Mutating a minibinder against TsaE

The target was the tRNA threonylcarbamoyladenosine biosynthesis protein TsaE from Cellvibrionales.

Target sequence: MIIFGNLVGRILLDCRPEKAKKATLLFFEGDLGVGKTTICKGILNSSGYDGIVKSPTYNLVETYELASSRYHHFDFYRLGSPEELDYIGIRDYFQSGDICLVEWPDRGKGFLPAPDLCLKISAKRNGRELNIESKTQLGELCLNHLSIAKENQLGL

Starting binder: MAKKIIIELYIYEKGLRNVKYDIYEDAEEDEDGSVFTVKFYVIGDDGKLYVFIKIRFENGMAESLEEAKEKAVEIAEEILEELEKEEEEEQ

The predicted pose of the binder on its target:
């Protein structure tokens, strides 16, 4: 699962505007224990974070101040109602130039904007499946960059 | 209109310990010409081919079989690079 996170983290770094005006928003869907938090760890690894990554199930959000970007990791598994998102000031996070990683986004339905990418993780017999779907023009750009060679990113 | 990529990664313990960069690819198109699937194989210790990466392009992420193969090779190469890093760290 960490490999998928490293892959996604690379394209986020490549595709984001230098001075983003809106948050880059990723939704993570999948059953409990399928690897959503491990993918989030892999994304943070791509920006140089090598510490412990736990899902912030009780605190709702954990912020990582990294040299390349600021990341906000959300977990809404225990969210009592979507209205609780107003108490943590969720709208301020989405108006930042930061990267927002959201586990269990359905728990906040009605209070979340459309994501740039929606990642669905599923178990396979001897492996994992990652389904990545773009929902915005930025998301589509990121998916196109997934297929571009690291050494020849300007070859378009 | 939503672009979609599905990546399956399979890990085979010990039976694929000698994974070499002799990777075989096979690409196919669905009946409607709208979905492209590229499979990457490794040779197991038993001499049989095993799918270890499968990449599916949907909703216009690839517009031809040739494009799908080119894109899938780039994704697979990055995955292999990351797998090599993990093996080095475990040693």
């Amino acid at each position: 699962m960490i490999i998928f996170g490293n892959l996604v983290g690379r394209i986020l770094l490549d595709c984001r505007p230098e001075k983003a005006k809106k948050a880059t928003l990723l939704f993570f869907e999948g059953d409990l224990g399928v690897g959503k938090t491990t993918i989030c760890k892999g994304i943070l690894n791509s920006s140089g974070y090598d510490g412990i990554v736990k899902s912030p199930t009780y605190n709702l959000v954990e912020t990582y101040e990294l040299a390349s970007s600021r990341y906000h990791h959300f977990d809404f598994y225990r969210l009592g109602s979507p209205e609780e998102l107003d108490y943590i000031g969720i709208r301020d996070y989405f108006q930042s130039g930061d990267i927002c990683l959201v586990e269990w986004p359905d728990r906040g339905k009605g209070f979340l904007p459309a994501p740039d990418l929606c990642l669905k993780i599923s178990a396979k017999r001897n492996g994992r499946e990652l389904n990545i779907e773009s929902k915005t023009q930025l998301g589509e750009l990121c998916l196109n960059h997934l297929s571009i060679a690291k050494e020849n990113q300007l070859g378009l | 209109m939503a672009k979609k990529i599905i990546i399956e990664l399979y890990i085979y313990e010990k039976g694929l310990r000698n994974v070499k960069y002799d990777i075989y690819e096979d690409a196919e198109e669905d009946e409607d010409g709208s979905v492209f699937t590229v499979k990457f194989y490794v040779i197991g210790d038993d001499g049989k081919l095993y799918v270890f990466i499968k990449i599916r392009f949907e909703n216009g992420m690839a517009e031809s079989l040739e494009e799908a193969k080119e894109k899938a090779v780039e994704i697979a190469e990055e995955i292999l690079e990351e797998l090599e890093k993990e093996e080095e760290e475990e040693q």

All structures and binding effects here come from computational models, and none was measured.

The first mutant was E74D, in the binder's helix, where the glutamate had rested against the target's S147 and A149. Predicted affinity was essentially unchanged. The shorter aspartate kept S147 but lost A149, so that extra reach probably mattered little. The starting binder remained the best design so far.

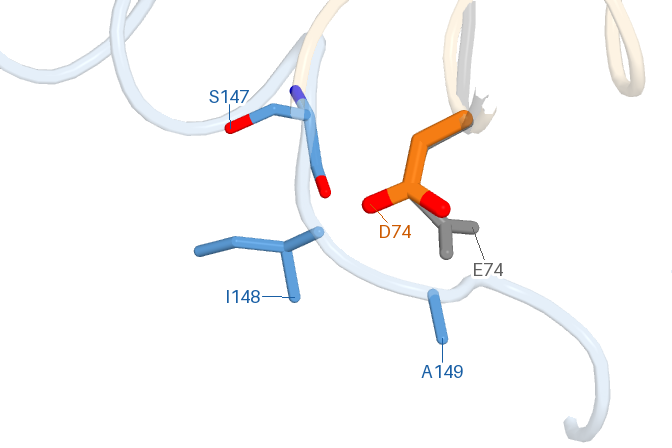
E74D beside the target's S147, I148 and A149, with the old side chain gray, the new one orange and target residues blue. The close-ups each come from a single predicted structure, whose polar contacts are dashed; only those that persist from model to model count as bonds in the text.

E82A changed a helix glutamate that had touched the target's I3 and N6 and formed a salt bridge with its K150. The models called this a probably neutral change, and it was not kept. Alanine retained only the I3 contact. The salt bridge seemed dispensable, as is common for ion pairs exposed to water.

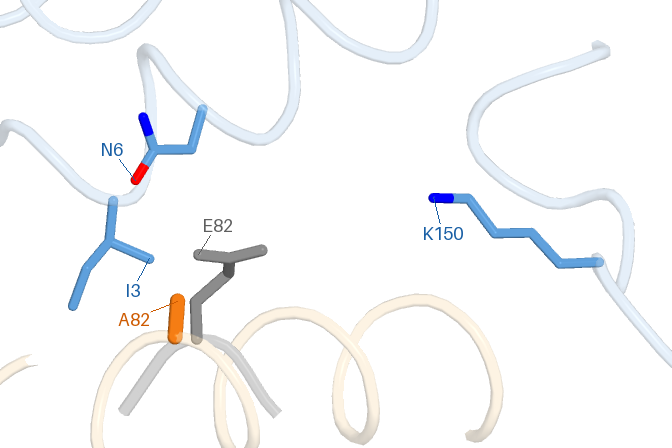
E82A with the target's I3, N6 and K150.

A2D altered the loop just before the binder's first strand, where alanine had lain against the target's E133. Predicted binding went up sharply, making this the best design so far. The aspartate formed a salt bridge with the target's K135 despite the like charge of E133 nearby. Farther along, the binder's Y10 and Y12 gained contacts with the target's G127 and N126, respectively. The new ion pair may have anchored the end of the strand and helped the rest settle.

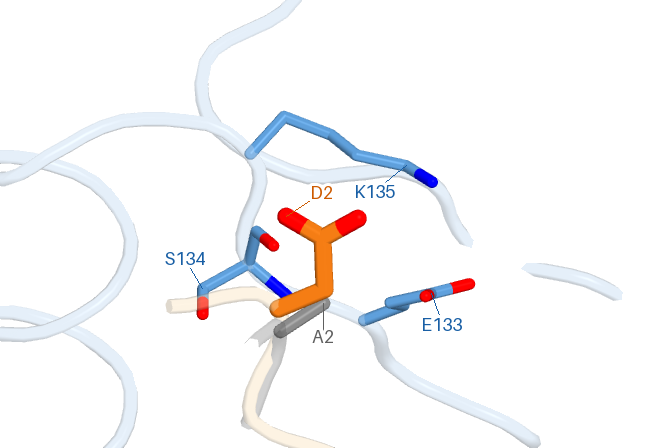
A2D with the target's E133, S134 and K135.

The next mutant combined E77T and I79L in the helix. E77 had made no lasting target contact, while I79 had sat against the target's I3 and L7. Modelled affinity stayed about the same, and neither mutation was kept. Threonine also stayed clear of the target, and leucine shifted onto the target's F4, apparently trading one hydrophobic fit for a comparable one.

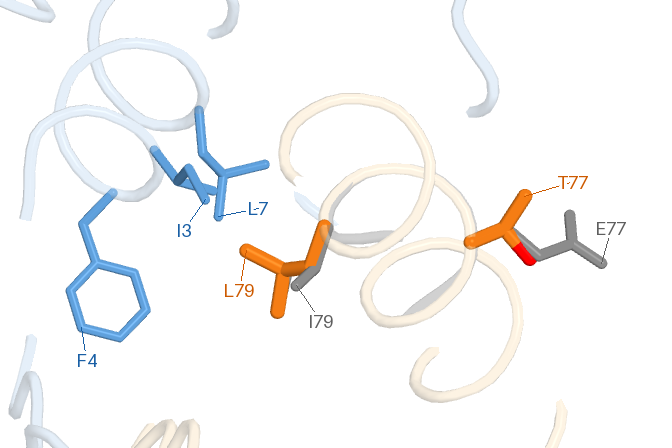
I79L and E77T, with the target's I3, F4 and L7.

M61V was then paired with I79L. The binder's loop residue M61 had leaned on the target's L143, and I79 on its I3 and L7. This was predicted to be a worse binder and was dropped. Valine only grazed the target's L143 and N144, leucine touched its I3 and F4, and the binder's I75 lost the target's L146. Since I79L had been tolerated in the previous mutant, valine's short reach was the likelier cause, though M61V was never tested alone.

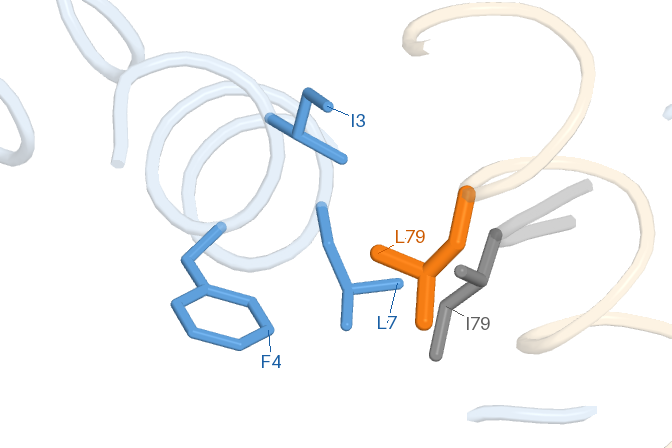
I79L with the target's I3, F4 and L7.

E13L replaced a binder loop residue with no persistent target contact. The computed call for binding was flat, so E13 stayed. Leucine made no contact either, presumably because there was no surface within reach to bury it against.

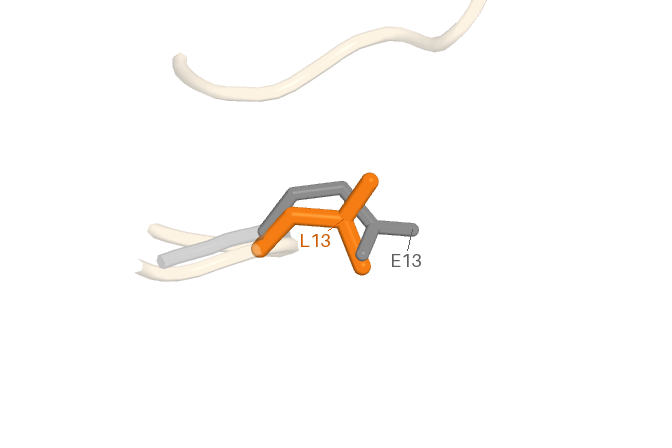
E13L, with no target residue close enough to draw.

Y10W and E86Y came together. On the binder's strand, Y10 had touched the target's K124, N126 and G127, while E86 in the helix had touched the target's I2. Predicted affinity fell, and the pair was discarded. Both new rings kept the same partners, but the binder's Y12 lost the target's N126, and its E78 and E81 lost the target's K150. The added bulk may have nudged neighbors out of place, but neither mutation could be blamed individually.

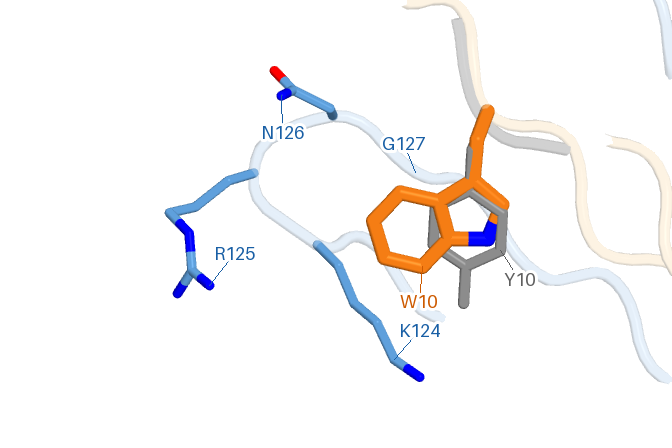
Y10W with the target's K124, R125, N126 and G127.

V35I added a methyl group to a binder loop residue that had no regular contact with the target. It was probably neutral according to the models, and was left behind. Isoleucine likewise sat away from the interface.

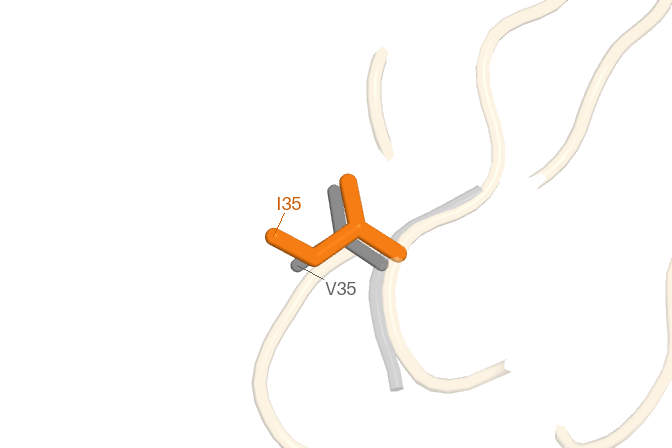
V35I, with no target residue near enough to show.

E81Q neutralized a helix glutamate that had formed a salt bridge with the target's K150. Predicted binding held level, and the best design so far stood. Glutamine made no steady contact, another hint that pairing with K150 contributed little.

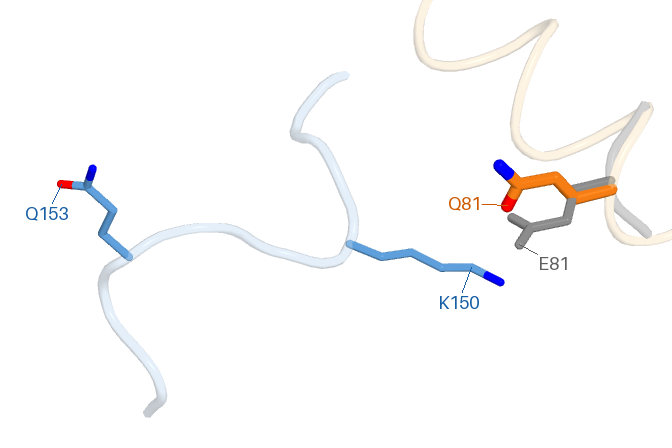
E81Q with the target's K150 and Q153.

E78F and E82Q were made together in the helix. E78 had touched the target's L7, R10 and K150, with a salt bridge to R10. E82 had touched the target's I3 and N6, with a salt bridge to K150. Modelled affinity improved, and this became the best design so far. Phenylalanine lay against the target's N6, L7 and R10, while glutamine kept only I3. An aromatic ring can cover a leucine and stack against an arginine, which may have outweighed the lost salt bridges. The neutral E82A result pointed toward F78 as the source, but neither mutation was tested separately.

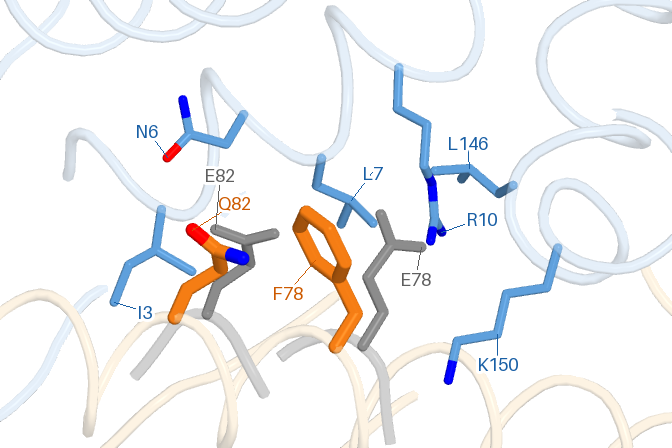
E78F and E82Q with the target's I3, N6, L7, R10, L146 and K150.

I79L was then tried alone, in a background where the isoleucine touched only the target's I3. The prediction was again a neutral change, so I79 stayed. Leucine added the target's F4, and the binder's L9 gained the target's I3 as its L83 lost it. The hydrophobic packing seemed to rearrange without net benefit.

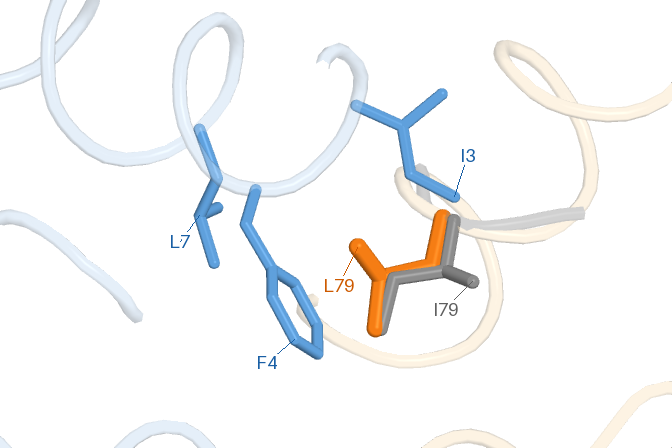
I79L with the target's I3, F4 and L7.

K4S shortened a binder strand residue that had lain across the target's N131. Predicted binding dropped steeply, and the mutation was rejected. Serine touched the target's E133 instead. The binder's I5 lost its packing against the target's I132, and its Y10 lost the target's K124 and G127. Losses that far apart suggested that the long lysine had helped seat the whole strand.

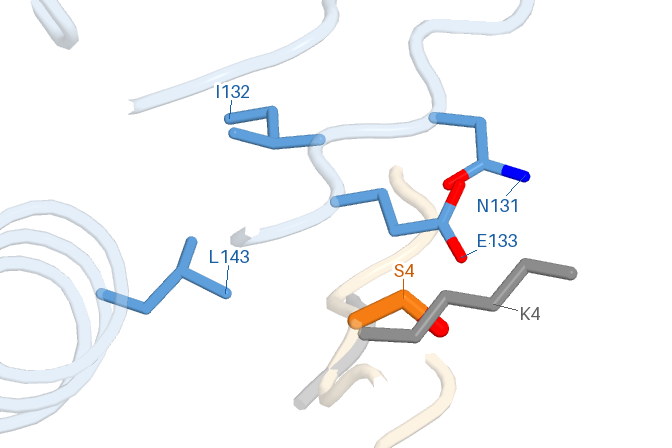
K4S with the target's N131, I132, E133 and L143.

I7R changed the middle of that strand, where isoleucine had packed against the target's F4 and made a backbone hydrogen bond with its L130. Computed affinity was greatly reduced, and I7 was retained. The models could not place this mutant on the target with confidence, so its contacts were unknown. Most likely, a long, charged side chain could not be buried in that hydrophobic spot.

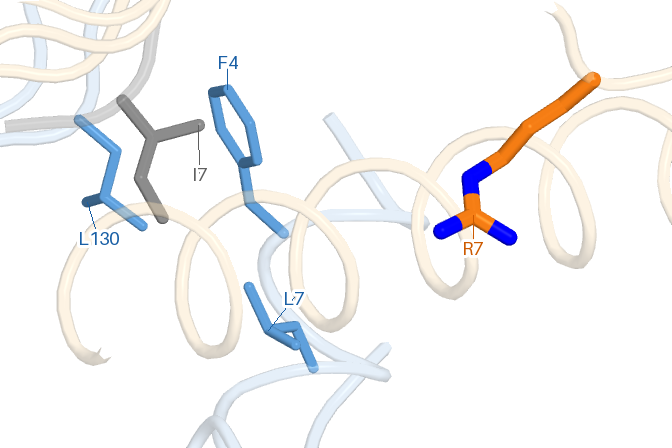
I7R laid onto the earlier design's pose, with the target's F4, L7 and L130.

D26E lengthened a residue on the binder's second strand that had no stable target contact. It was predicted to make little difference and was not adopted. Glutamate kept the same charge and also stayed off the target.

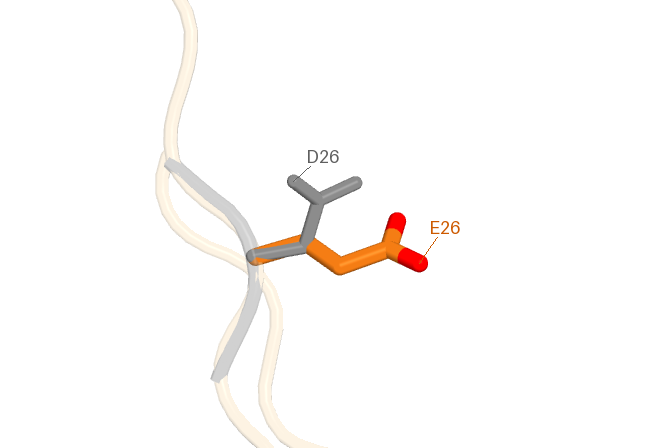
D26E, with no target residue in drawing range.

E8R reversed the charge of a binder strand residue that had sat against the target's E129, acid beside acid. Predicted binding went down, so E8 stayed. Arginine did form a salt bridge with E129, but it also came close to the target's positively charged K124. Relieving one repulsion had apparently introduced another.

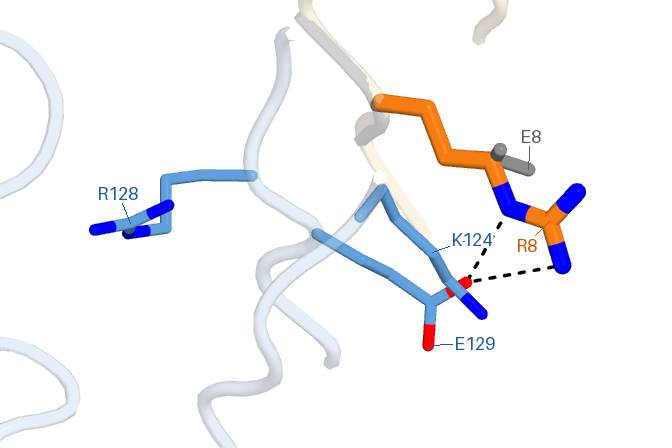
E8R with the target's K124, R128 and E129.

The best design overall carried A2D, E78F and E82Q. It had a confidently modelled interface and was predicted to bind far better than the starting binder.

Final binder: MDKKIIIELYIYEKGLRNVKYDIYEDAEEDEDGSVFTVKFYVIGDDGKLYVFIKIRFENGMAESLEEAKEKAVEIAEFILEQLEKEEEEEQ

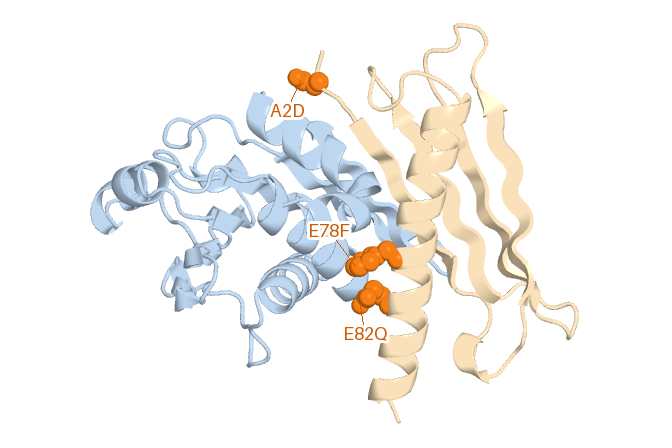
The final complex, with the target pale blue, the binder pale orange and the side chains that differ from the start as orange spheres.

For this target, the predictions favored a binder strand paired along the target's N126 to S134, held by backbone hydrogen bonds from binder positions 3, 5, 7, 9 and 11. They favored an acid at binder position 2 to meet the target's K135, a long side chain at 4 across its N131, and a hydrophobic residue at 7 which, together with the binder's L9, covered its F4. On the binder's helix, the preferred design had an aromatic at 78 against the target's L7 and R10, introduced along with glutamine at 82. Either isoleucine or leucine served at 79 near the target's I3, and methionine at loop position 61 probably helped by reaching its L143.

The models argued against arginine at binder positions 7 or 8, serine at 4 and, less certainly, valine at 61 or larger rings at 10 and 86 together. Salt bridges to the target's K150 looked optional, and mutations away from the interface brought no predicted gain.